Mutating a minibinder against a bacterial plasmid stabilization protein

The target is a bacterial plasmid stabilization protein: MYKLVVTELAHQDLDGIVSYIAIQLANPTAASDFLDEVDKCYGYLKSNPMMYSKCSDGRLEKEGYRKAVIKNYILVYKVYESDKIVIVLRFFYGARDYAKLI

The starting minibinder is: QSPIEIAEKIGRDFAKEFGDDESKLVIASMDKYNELRQEVRDYIDAANKGDKKKIAETIAKQLAVLAAQ

In silico complex, binder last:
Amino acid sequence: MYKLVVTELAHQDLDGIVSYIAIQLANPTAASDFLDEVDKCYGYLKSNPMMYSKCSDGRLEKEGYRKAVIKNYILVYKVYESDKIVIVLRFFYGARDYAKLI
Amino acid sequence: QSPIEIAEKIGRDFAKEFGDDESKLVIASMDKYNELRQEVRDYIDAANKGDKKKIAETIAKQLAVLAAQ
């Protein structure tokens, strides 16, 4: 099992996404469903963080960053295998916001 | 090195390479994640009960958070 660690920036991204769905889209049920998917994803990261693809962008790929797609959002993370740590770095809305990072 | 120290180093490397704000390198407590999940459950419960005051308080709180970002 890997230790899952989430940066403050990643948590702020997640809070913003959940708030957008629940409040701006007026759909708290969809926000809850999204959080259930995030919780499942966190579980997979703890058990098998290599199951998701490496980022295909050259800068992100070179540094070994990985991504998981959760509905229309992208979770970016990195694995530190020697200590069995998974670090969640960001959540992005869709490929457009993710592409701005690259 | 502790897991937190390793994660903070990786976060600094990410921020340095990709231009993220270094002030956000601190590792969030999983308590914050659990609180976020509870807030959504409480909001759904308030909506189901028609508790307009609780609903309005939740919206106002989140708008203030978004304005501070």

All structures and binding outcomes described here are computed predictions, and none has been measured.

The first step is E39F, in the binder's second helix, and the result is a far better predicted binder. The glutamate has no consistent partner, whereas phenylalanine rests against target A22 and I23. Binder L63 also reaches I23, and binder R37 adds a salt bridge to target D39. A ring probably suits this nonpolar patch much better than a charged group that prefers water. E39F is carried forward.

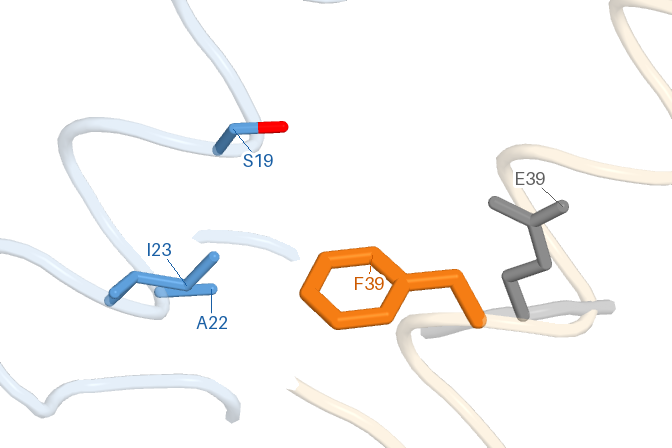
E39F with target S19, A22 and I23, showing the old side chain in gray, the new one in orange and target residues in blue. In every panel, a dashed line is a polar contact in that particular model; the discussion ignores those that don't recur across predictions.

Next comes A28V, in the loop between the binder's first two helices, and predicted affinity is about the same. Both residues form a backbone hydrogen bond with target V6 and touch target H11. Valine adds packing against V6, but contacts with target L9, Y80 and R90 are lost elsewhere, perhaps cancelling the gain. Alanine stays.

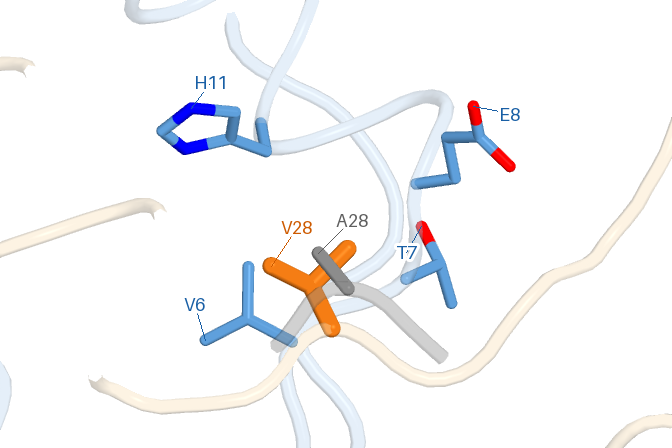
A28V with target V6, T7, E8 and H11.

I10Y, in the first helix, comes out ahead in the prediction. Isoleucine lies against target K78, Y80 and I87, yet tyrosine holds no lasting contact. The binder shifts, bringing its I4 against target Y65 and I102 while its P3 and I6 lose contacts. This exchange does not clearly explain the gain. I10Y joins E39F in the best design so far.

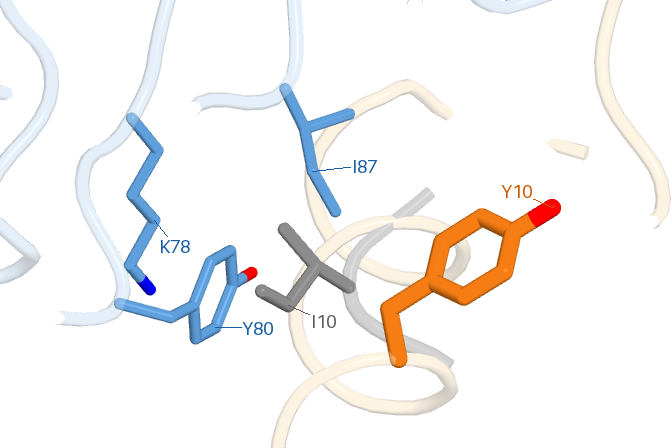
I10Y with target K78, Y80 and I87.

The loop mutation V26K leaves predicted binding essentially unchanged. Valine has no regular partner in the current pose, while lysine lies against target E8 and forms a backbone hydrogen bond with it. That bond does not require lysine, since valine makes it in the starting design, and no salt bridge appears. The mutation is set aside.

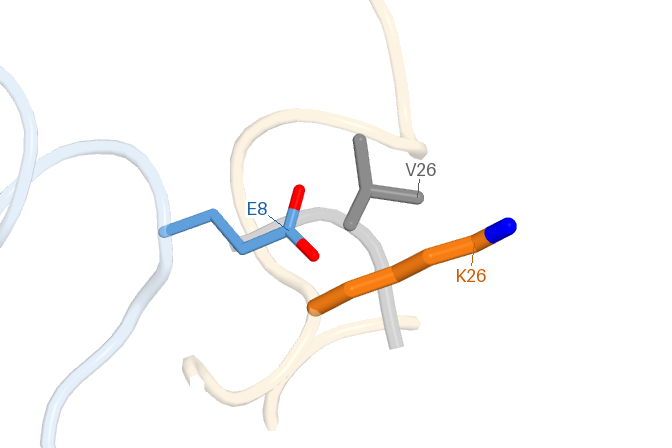
V26K with target E8, the old binder overlaid on the new pose.

With L36I, in the second helix, predicted affinity is lower. Leucine fits among target H11, L14, D15, V18 and L35, and isoleucine keeps all of these except H11. The two are the same size, but isoleucine branches closer to the backbone, which may suit both this site and the binder's helix less well. Leucine stays.

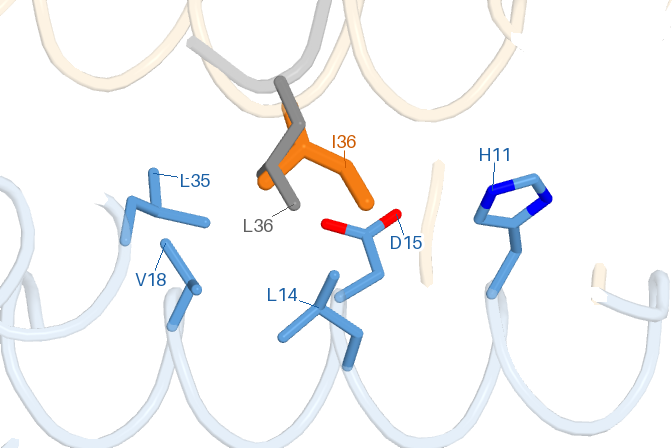
L36I with target H11, L14, D15, V18 and L35.

Back in the loop, I27N comes out level with the best design so far in the prediction. Isoleucine touches target V6, and the polar asparagine lets that contact go without finding another. The contact therefore seems to contribute little in this pose. The mutation is not kept.

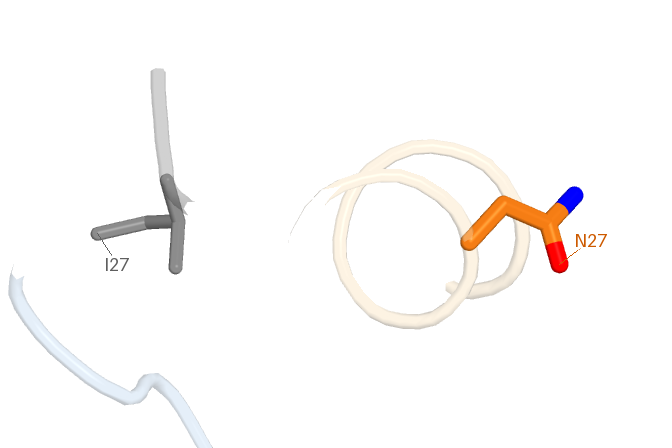
I27N, with the old binder overlaid on the new pose and no target residue near enough to draw.

A7V, in the first helix, makes little difference to predicted affinity. Alanine sits against target L89, but the larger valine has no settled contact. As the binder moves, its I4 leaves target Y65 and I102, its F14 meets target I87, and its V26 forms a backbone hydrogen bond with target E8. These gains and losses may balance, and alanine is retained.

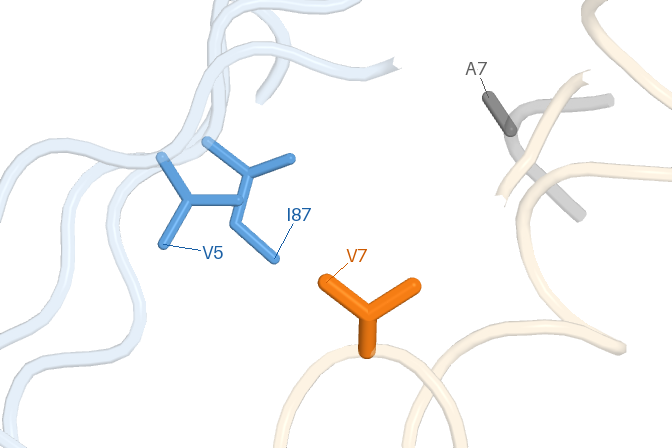
A7V with target V5 and I87, the old binder overlaid on the new pose.

At the binder's N terminus, Q1W is predicted to impair binding. Glutamine has no fixed partner, whereas tryptophan lies against target D83 and I85 and its backbone hydrogen-bonds to target K3. The pose changes, with binder K9 and Y10 engaging target D83 and binder I4 losing its partners. The contacts alone do not explain the decline, and they show that a new contact need not be a gain. Glutamine stays.

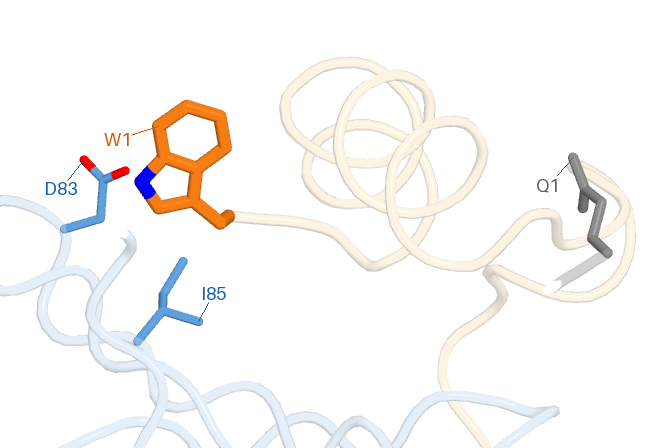
Q1W with target D83 and I85, the old binder overlaid on the new pose.

The next step combines I6V, L36P and L66V, one in each helix, and gives a poorer predicted binder. Binder position 6 has no stable contact before or after, and position 66 touches target D15 either way. Proline at 36 keeps target H11, V18 and L35 but loses L14 and D15. It also lacks the backbone NH that a helix uses for hydrogen bonding, making it a plausible cause, though this step cannot separate the mutations. None is kept.

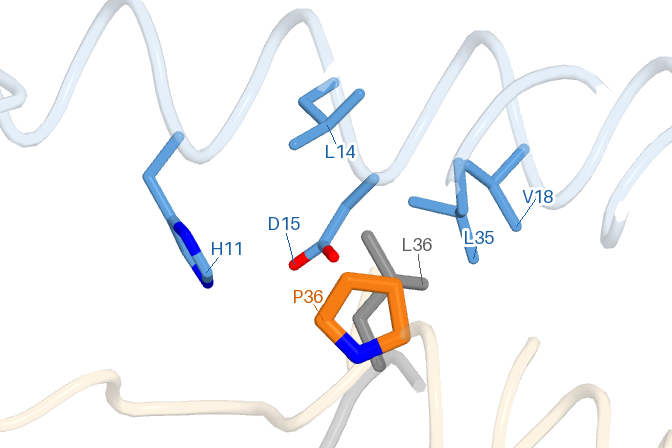
L36P with target H11, L14, D15, V18 and L35.

V40Y, in the second helix, comes out far behind in the prediction. Valine nestles against the small target residues A31 and S32. Tyrosine keeps A31, loses S32 and extends to target V18, A22 and L35, and the binder changes position. The ring is probably too large for a place where the helices pass closely, so its extra contacts come at the expense of the overall fit. Valine remains.

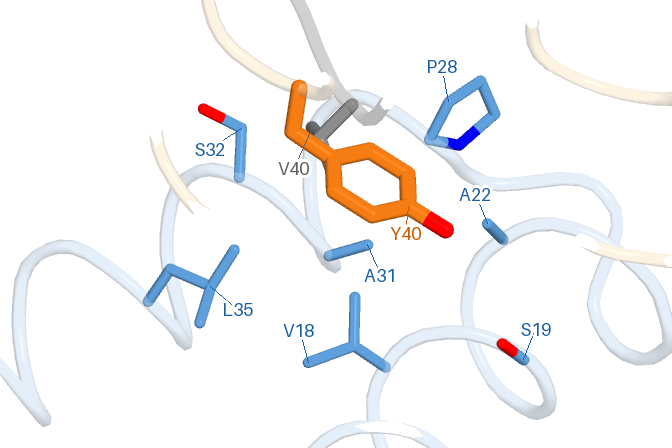
V40Y with target V18, S19, A22, P28, A31, S32 and L35.

When L36I and R37E in the second helix are combined with L66N in the third, predicted affinity is far lower. Binder R37 forms a salt bridge with target D36, lies against target L35 and hydrogen-bonds to its backbone. Glutamate only grazes L35 and brings a negative charge near target D36 and D39. Binder position 66 trades packing against target D15 for a hydrogen bond to target S19, while isoleucine at 36 keeps leucine's partners in a shifted pose.

L36I alone carries a smaller predicted penalty, so the other mutations probably add to it. The charge reversal is the likeliest reason, although it is not tested alone. All three are dropped.

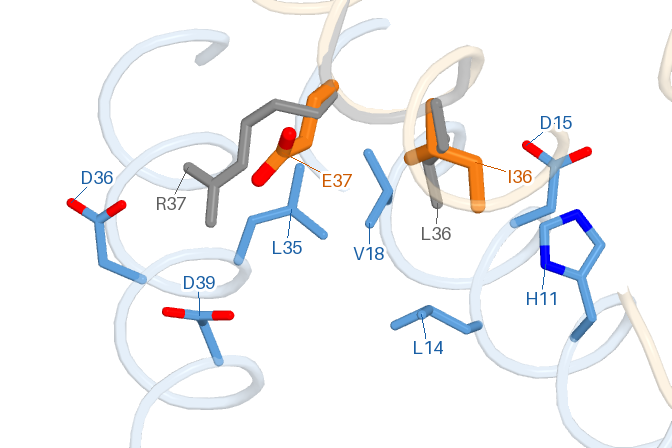
L36I and R37E with target H11, L14, D15, V18, L35, D36 and D39.

Y33W, early in the second helix, is predicted to neither improve nor impair binding. Tyrosine touches target L14 and L35 and hydrogen-bonds to the L35 backbone. Tryptophan gives up that bond but extends the packing to target V38, D39 and Y42. Wider coverage may compensate for the missing bond. Tyrosine stays.

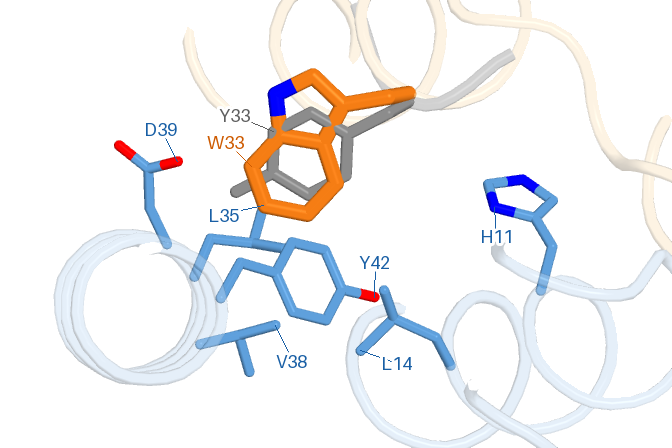
Y33W with target H11, L14, L35, V38, D39 and Y42.

At the same position, Y33F yields a comparable predicted binder. Without the hydroxyl, the hydrogen bond to target L35 disappears, and the ring touches target L14, L35, V38, D39 and Y42, just as tryptophan does. This suggests that an aromatic ring is enough here and the hydroxyl is optional. The best design so far is unchanged.

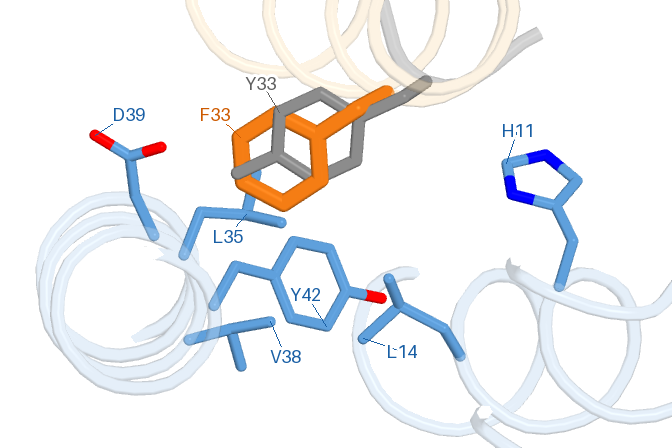
Y33F with target H11, L14, L35, V38, D39 and Y42.

Farther along that helix, I44S lowers predicted affinity. Isoleucine rests against target P28, which the short, polar serine hardly reaches. The binder shifts, gaining first-helix contacts with target Y80, D83 and I85 and losing those of its I4. Uncovering the nonpolar proline ring is a likely cost, and isoleucine is retained.

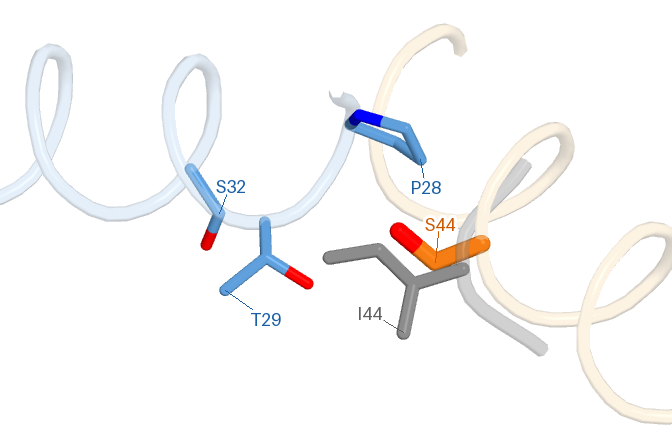
I44S with target P28, T29 and S32.

The loop mutations L25A, V26K and A28V, made together, are predicted to improve binding. Leucine at 25 touches target K3, whereas alanine only brushes target T7. Binder K26 gains a backbone hydrogen bond with target E8. Position 28, scarcely in contact with target V6 beforehand, now hydrogen-bonds to its backbone and packs against target V6, T7, E8 and H11. The pose shifts too, placing binder Y10 against target Y80 and binder F14 against target Y65 and L89, while binder K32 loses its salt bridge to E8.

The loop seems to lie more snugly along the target's backbone. No single mutation can take the credit: V26K and A28V each change little alone, the latter in an earlier design, and L25A is not tried separately. All three are carried forward.

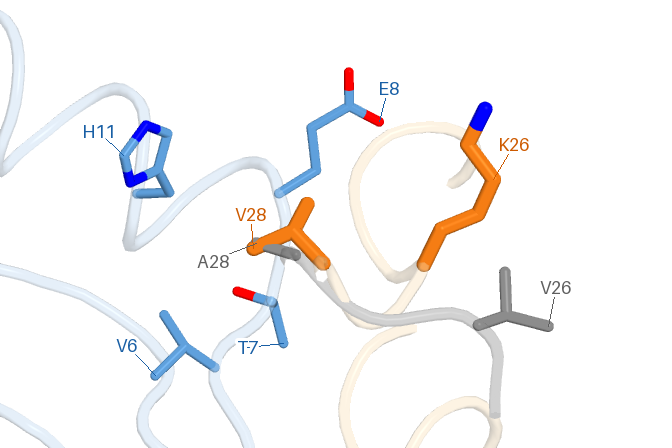
A28V and V26K with target V6, T7, E8 and H11.

Y33W is then made in this updated design, and predicted affinity holds about steady. Here tyrosine touches target L14, L35, D39 and Y42, with hydrogen bonds to D39 and the L35 backbone. Tryptophan keeps the packing and adds target V38, but both bonds go, as does the salt bridge from binder R37 to D39. Extra packing again appears to offset lost polar contacts, and tyrosine stays.

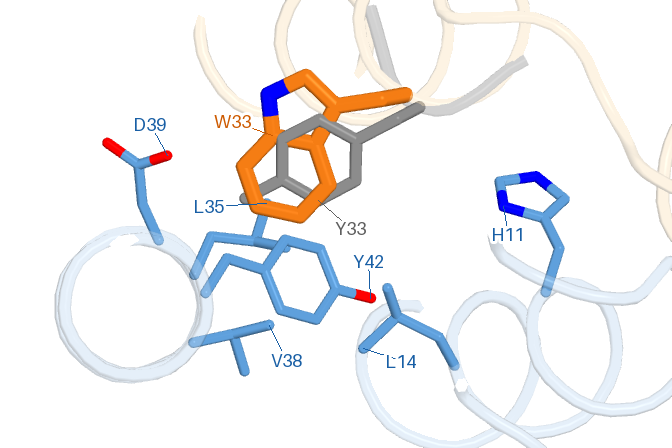
Y33W with target H11, L14, L35, V38, D39 and Y42.

The best design overall carries I10Y, L25A, V26K, A28V and E39F. It is a far better predicted binder than the start, and its interface is modelled with confidence.

Its sequence is: QSPIEIAEKYGRDFAKEFGDDESKAKIVSMDKYNELRQFVRDYIDAANKGDKKKIAETIAKQLAVLAAQ

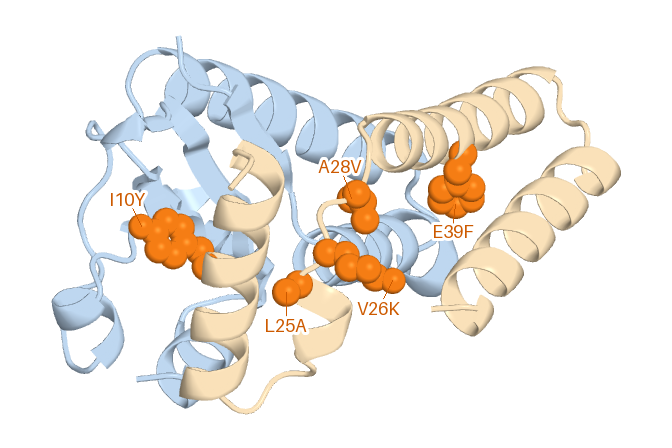
The whole final complex, with the target in pale blue, the binder in pale orange and the side chains that differ from the start as orange spheres.

The predictions favor a binder whose second helix presents a closely fitted, mostly nonpolar face to the target's helices. That means phenylalanine at 39 over target A22 and I23, leucine at 36 among target H11, L14 and V18, a compact valine at 40 against target A31 and S32, and isoleucine at 44 on target P28. Binder position 33 accepts tyrosine, phenylalanine or tryptophan, and arginine at 37 appears well matched to the acidic target residues D36 and D39.

Beyond that helix, the predictions favor the binder's A25, K26 and V28 as a set, with the loop's backbone bonded to target V6 and E8. They also prefer tyrosine to isoleucine at binder position 10, which ends up against target Y80 and I87, though the reason is unclear. They argue against a bulky ring at 40, isoleucine at 36, a small polar residue at 44 and tryptophan at the N terminus. Proline at 36 and a negative charge at 37 also look best avoided, although both appear only alongside other mutations.